A tryptophan set in a loop between a proline and a glutamine was the most distinctive residue of the site considered here, on the response regulator of citrate/malate metabolism from an unclassified Variovorax. All structures and binding effects below were inferred by computation, not observed.

The target sequence, possibly a single domain of the protein, was: MPLITFVAEDSEIVLDALIQALERLVQARVIGTATTAADSIAWLVANAEEWDLAVIDLYLNQGTGLEILTAVAERLPWQRVAILAIDPADPVRETCLSLGANAVFDKSTQLESFIEFCGRAGKSASTL

The binder was a 124-residue nanobody (VHH) that began as: QVQLQESGGGLVQTGGSLRLSCKASGRTSSILRMAWSRQAPGKQREFVASIPWKVPGTYYSGSVKGRFTVSRDNAKETVYLQMNDLKPEDSAVYYCAARVGDDDYTYPNDYKYWGRGTQVTVSS

The two are predicted to dock like this:
Amino acid sequence: MPLITFVAEDSEIVLDALIQALERLVQARVIGTATTAADSIAWLVANAEEWDLAVIDLYLNQGTGLEILTAVAERLPWQRVAILAIDPADPVRETCLSLGANAVFDKSTQLESFIEFCGRAGKSASTL
Amino acid sequence: QVQLQESGGGLVQTGGSLRLSCKASGRTSSILRMAWSRQAPGKQREFVASIPWKVPGTYYSGSVKGRFTVSRDNAKETVYLQMNDLKPEDSAVYYCAARVGDDDYTYPNDYKYWGRGTQVTVSS
């Protein structure tokens, strides 16, 4: 089964690249996207049992990925949230993890680690 | 290693209040998030409330929102659950859990350390 994926990203170019990478390299199916925190929260809450992976750009033009994280901090056991950011410093990384992110990646330097993370999410099922 | 010990459970009448405590010890600097879960006999363990250790925020299940308050005191390395307007369906063993930062990308949203639990019984 494909990894059912939501992406929050306000750059059309970056979003297209993320979708291509997710669908071709991870066998994901991106079924939702949004460009603002408010629209992302609305989608994720309305589809609370339908997604396996949320890929969230930390800095959006309207709102932040931290708002989205807060809204889905407690979720179904298999649902994973990955934060993408430019040069995430340790305090930012720790904040994201504390708010419930499963991982934080530098969107410019850690693509391979991000893809590996997504592959593990797509092959795992909740056991507890 | 993180060890968690709950206290404050007991017997209370419907409409009453209890305050649970969970003392953390060991490598508590690694804690990112603390949670309360509960398990009634014959039912699956369910999420009650959680609180990030180092940043503001609180999170509640729908069944307890408005009645329960989770809080923390980092200096005492303790998380609390204030339970008000208790109902018979709140009767359960209540567990404290900790999510720590030295974990890898464990699936699902893994709380690695758990306490032994404290019994809460709400009588009619």

Numbering ran sequentially along each chain, without an antibody scheme. Each mutant was made from, and compared with, the best design up to that point, called the working design. The starting nanobody could not be placed reliably on the target.

Leu32Lys/Arg99Leu, in CDR1 and CDR3, lowered predicted affinity. One loop gained a positive charge and the other lost one, but neither design had a dependable binding mode from which to read a cause.

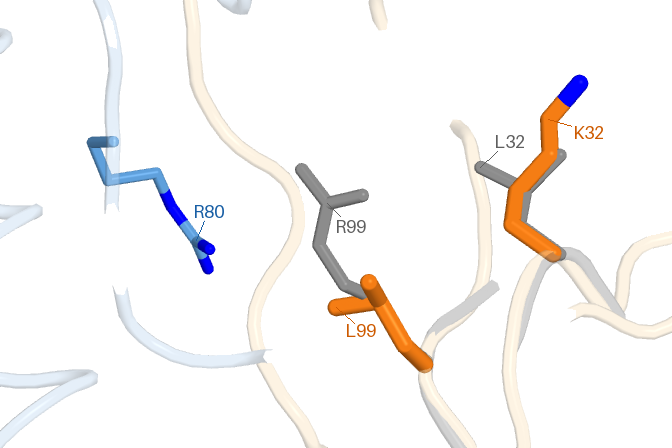
Leu32Lys/Arg99Leu with target Arg80, showing old side chains in gray, new ones in orange and target residues in blue. Here and below, any dashes link polar atoms that lie close in one sampled model; a bond that most other predictions lack is treated as absent in the text.

Ser50Tyr/Tyr107Leu was inferior by the score. It added an aromatic ring to CDR2 and removed one from CDR3, and the binder's placement remained uncertain.

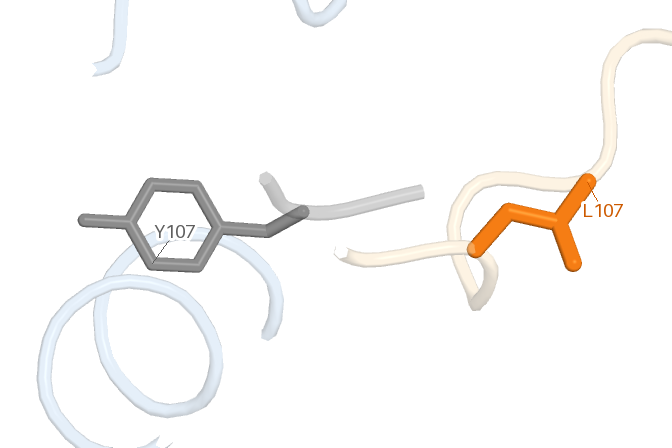
Tyr107Leu, with no target residue near enough to be drawn.

For Ser50Asp/Tyr59Ile, both in CDR2, the predicted effect was negative. The mutant introduced a carboxylate and a branched aliphatic side chain, with no trustworthy contacts to explain the result.

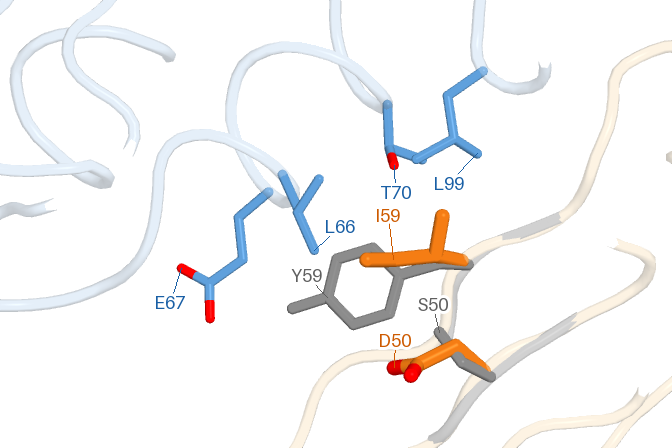
Ser50Asp/Tyr59Ile with target Leu66, Glu67, Thr70 and Leu99.

With Leu32Lys/Val55Ser/Pro108Val, predicted affinity decreased. Making CDR1 and CDR2 more polar while removing a CDR3 proline yielded no defined complex, and the starting sequence remained the working design.

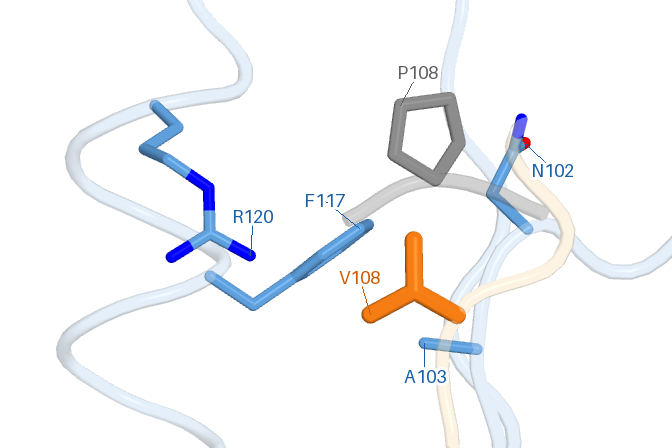
Pro108Val with target Asn102, Ala103, Phe117 and Arg120.

With Asp102Thr/Pro108Thr, both in CDR3, predicted affinity increased greatly, and the pair was carried forward. A defined complex emerged, in which binder Thr108 lay against target Leu97 and Asn102 and shared a main-chain hydrogen bond with the latter. Proline restricts the backbone and lacks an amide hydrogen, so its removal may have allowed this pairing, although valine here had not sufficed alongside other replacements. Binder Thr102 made no persistent contact, but the loss of the aspartate's charge could also have mattered.

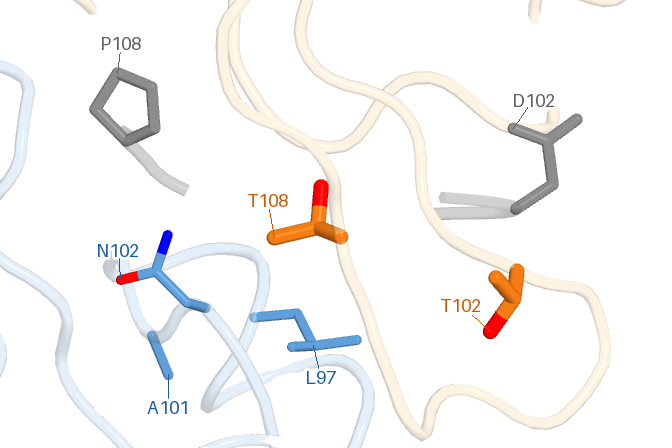
Asp102Thr/Pro108Thr with target Leu97, Ala101 and Asn102.

Lys54Ser/Arg99Ser/Thr106Phe gave much lower predicted affinity, and the binding mode became uncertain again. In the working design, CDR2 Lys54 formed a salt bridge with target Glu94, while CDR3 Thr106 paired its backbone with that of target Val104 and rested on target Phe105. Disturbing these contacts may have outweighed any relief of repulsion between binder Arg99 and target Arg75.

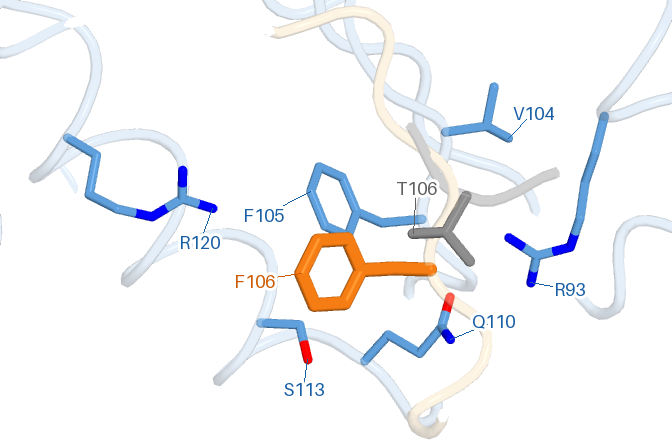
Thr106Phe with target Arg93, Val104, Phe105 and Arg120.

Val55Gly/Thr106Gly/Thr108Pro was far inferior by the score and could not be placed reliably. The glycines removed side chains that had met target Leu99 and Phe105, respectively, and probably loosened CDR2 and CDR3. The restored proline may also have hindered backbone pairing with target Asn102.

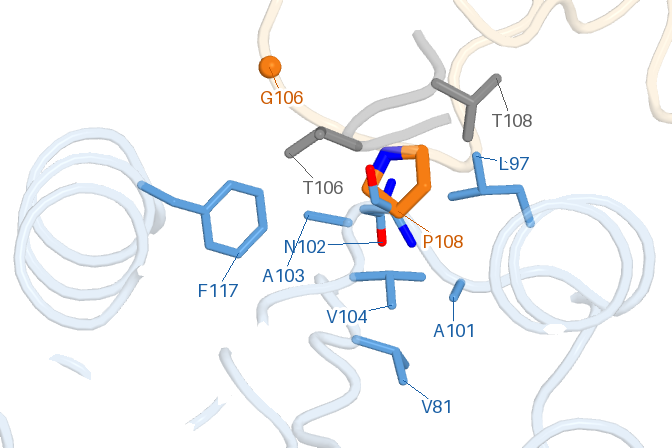
Thr106Gly/Thr108Pro with target Leu97, Asn102, Val104 and Phe117.

The predicted effect of Arg33Pro/Pro52Ile/Arg99Asn was strongly negative, leaving no well-defined complex. CDR1 Arg33 had formed a salt bridge with target Glu74 and a hydrogen bond to the backbone of target Ser98, neither of which a proline side chain could supply. That loss was a plausible cause, since binder Pro52 had only grazed target Ser98 and binder Arg99 had faced a like charge, but the replacements were not separated.

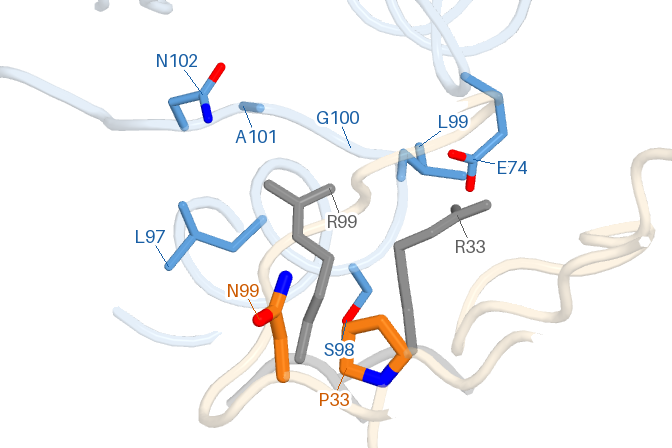
Arg33Pro/Arg99Asn with target Glu74, Leu97, Ser98 and Asn102.

Tyr105Glu/Thr106Gly/Thr108Pro caused the modelled interface to deteriorate severely, and no dependable orientation remained. Binder Tyr105 had lain across target Asp90, Arg93 and Glu94, where a glutamate would probably be repelled by the two acids. The other replacements altered both CDR3 residues whose backbones had paired with target Val104 and Asn102.

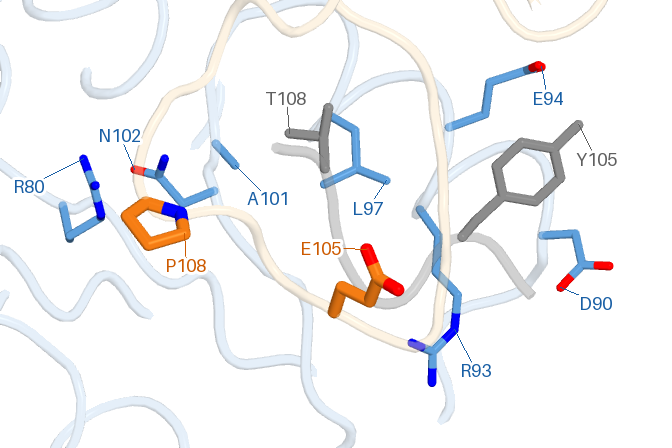
Tyr105Glu/Thr108Pro with target Asp90, Arg93, Glu94, Leu97 and Asn102.

Pro56Met/Gly101Leu/Thr106Glu gave much higher predicted affinity and became the working design. The nanobody shifted on the target. In CDR3, position 106 exchanged its contacts with target Val104 and Phe105 for packing against target Phe117 and a salt bridge to target Arg120, a setting suited to glutamate's methylenes and terminal charge. Binder Leu101 brushed target Arg93, Glu94 and Leu97, where glycine had made no lasting contact, and CDR2 Met56, like the proline before it, only skimmed target Leu99.

Elsewhere, binder Leu32 and Pro52 settled against target Ser98, and binder Tyr107 against target Leu97. Packing was lost between binder Arg33 and target Ser98, and between binder Tyr105 and target Asp90 and Arg93. The gain could have come from the new salt bridge, the wider rearrangement or both.

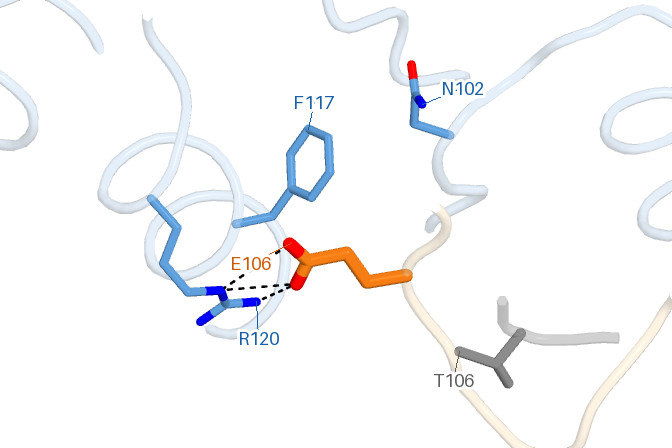
Thr106Glu with target Asn102, Phe117 and Arg120.

Leu32Gln/Leu101Lys decreased predicted affinity sharply. Binder Gln32 still met target Ser98 but traded packing against target Leu97 for a hydrogen bond to its backbone, and binder Lys101 found no stable partner. Target Ser98 gained contact with binder Val55 but lost the hydrogen bond from binder Arg33 and the packing of binder Pro52. This helical patch appeared to prefer a nonpolar side chain at one or both positions.

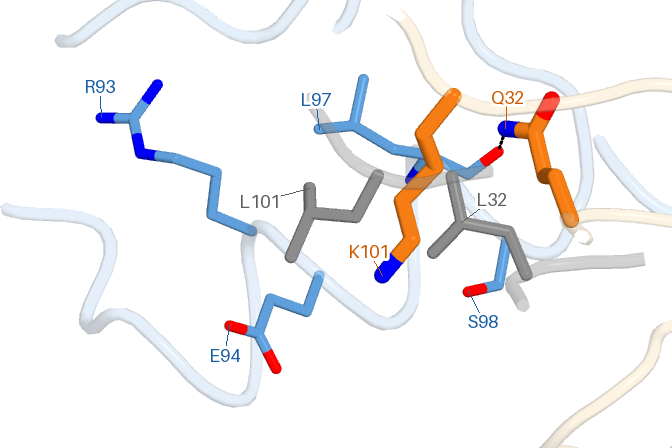
Leu32Gln/Leu101Lys with target Arg93, Glu94, Leu97 and Ser98.

Met56Lys/Asp104Thr/Lys112Gln was superior by the score, and all three replacements were retained. In CDR3, Thr104 formed a hydrogen bond through its backbone to target Arg93, which the aspartate had scarcely reached. Binder Lys56 stayed in marginal contact with target Leu99, and binder position 112 had no consistent partner before or after. A better-seated loop may have helped, although the altered charges could not be excluded.

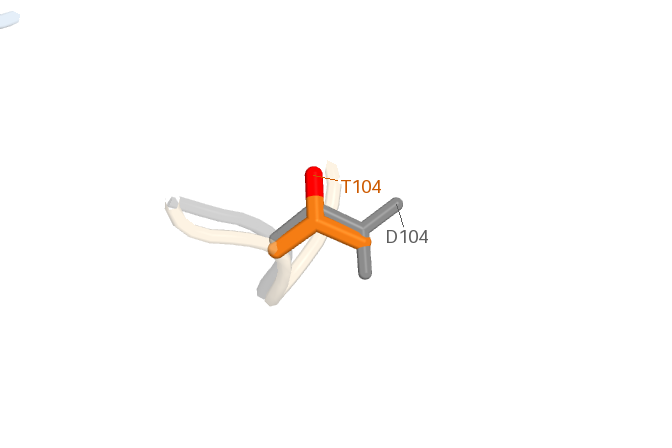
Asp104Thr, with no target residue near enough to be drawn.

With Arg33Ser/Thr104Val/Tyr111Phe, the modelled interface deteriorated greatly and the binder's position became unresolved. Target Glu74 was deprived of two polar partners, the charge of binder Arg33 and the hydroxyl of CDR3 Tyr111. This seemed a likelier cause than the valine, which could in principle have kept the backbone hydrogen bond to target Arg93.

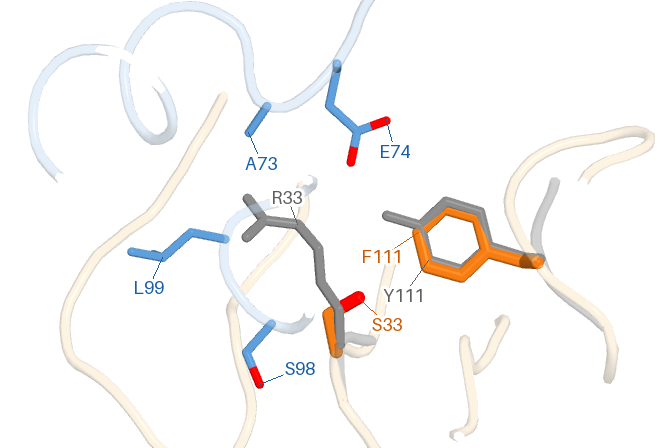
Arg33Ser/Tyr111Phe with target Ala73, Glu74, Ser98 and Leu99.

Leu32His/Arg33Val had a large negative predicted effect, with no reliable placement. These CDR1 neighbours had bridged two parts of the target, the leucine lying on Leu97 and Ser98 and the arginine reaching Glu74. Histidine was presumably a poorer match for the nonpolar contact, and valine could form no salt bridge.

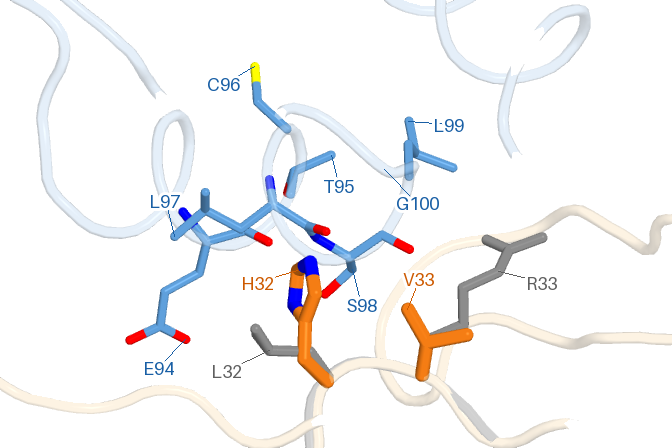
Leu32His/Arg33Val with target Glu94, Leu97, Ser98 and Leu99.

Thr104Asp/Asn109Asp/Tyr111Phe was far inferior by the score, and its orientation was unclear. CDR3 Asn109 had hydrogen-bonded to target Arg75 and Asn102 and to the backbone of target Leu76, Pro77 and Gln79. Aspartate is similar in shape, but its carboxylate cannot donate hydrogen bonds and probably suited this loop poorly. The mutant also reversed the earlier replacement at position 104 and removed the hydroxyl that had bonded to target Glu74.

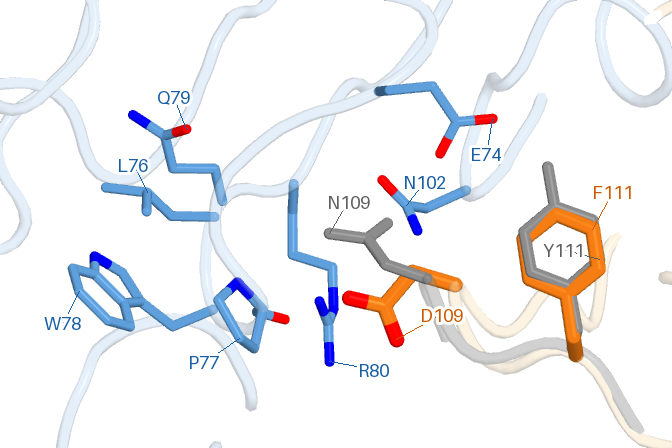
Asn109Asp/Tyr111Phe with target Glu74, Leu76, Pro77, Trp78, Gln79 and Asn102.

For Leu32Gly/Gly57Asn, predicted affinity was much lower and the complex was ill defined. Glycine removed the side chain that had covered target Leu97 and Ser98. In CDR2, Gly57 had only lightly touched target Thr70 and Leu99, but asparagine may have crowded that spot or changed the loop's shape.

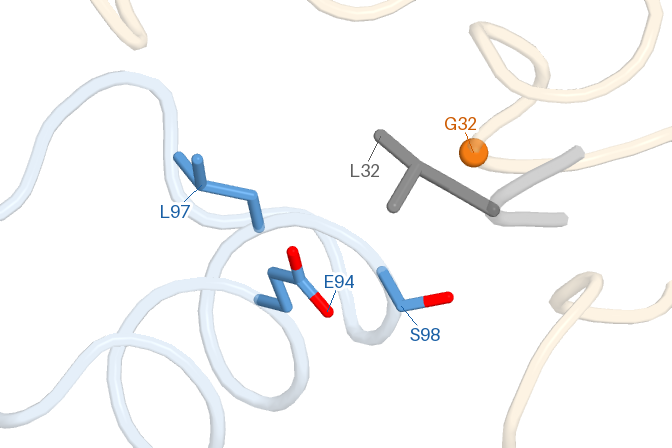
Leu32Gly with target Glu94, Leu97 and Ser98.

With Glu106Gly/Asn109Asp, predicted affinity decreased steeply and no binding mode could be assigned. Glycine could neither rest on target Phe117 nor form the salt bridge to target Arg120, and aspartate again removed the amide that had engaged the target loop around Trp78. Either loss could have unseated CDR3.

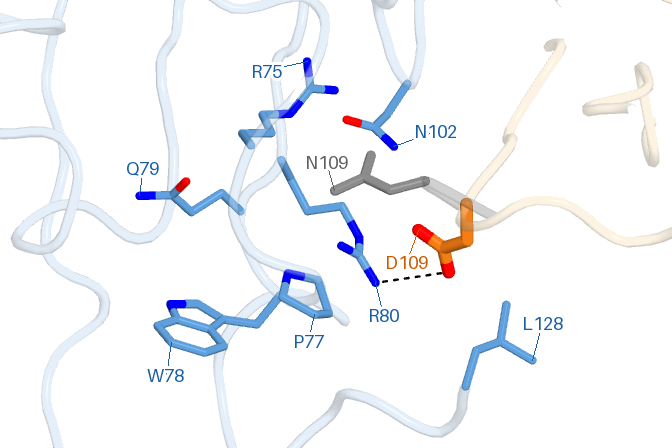
Asn109Asp with target Arg75, Pro77, Trp78, Gln79 and Asn102.

The best design overall was the one produced by Met56Lys/Asp104Thr/Lys112Gln. It was far superior by the score to the starting nanobody, from which it differed by Pro56Lys/Gly101Leu/Asp102Thr/Asp104Thr/Thr106Glu/Pro108Thr/Lys112Gln, and its interface was predicted with confidence.

Its sequence was: QVQLQESGGGLVQTGGSLRLSCKASGRTSSILRMAWSRQAPGKQREFVASIPWKVKGTYYSGSVKGRFTVSRDNAKETVYLQMNDLKPEDSAVYYCAARVLTDTYEYTNDYQYWGRGTQVTVSS

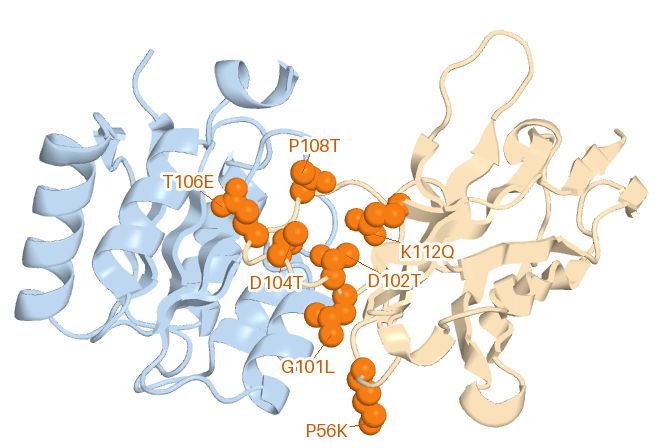
The whole final complex, with the target in pale blue, the binder in pale orange and the side chains that differ from the start as orange spheres.

The predictions favored a binder that surrounded target Glu74 with a positive charge (Arg33), hydroxyl groups (Ser50 and Tyr111) and aromatic rings (Tyr59 and framework Phe47). The target helix from Glu94 to Leu99 suited nonpolar side chains at binder positions 32, 52, 55 and 101. In CDR3, they favored an amide at 109 for the loop around target Trp78, a glutamate at 106 for target Phe117 and Arg120, and a backbone free to bond with target Arg93 and Asn102, finally through binder Thr104 and Tyr107. They disfavored mutants that lost Arg33 or the Tyr111 hydroxyl, or that carried a polar residue or glycine at 32, glycine at 106, proline at 108 or aspartate at 109. Because every mutant combined replacements, each positional preference remained an inference.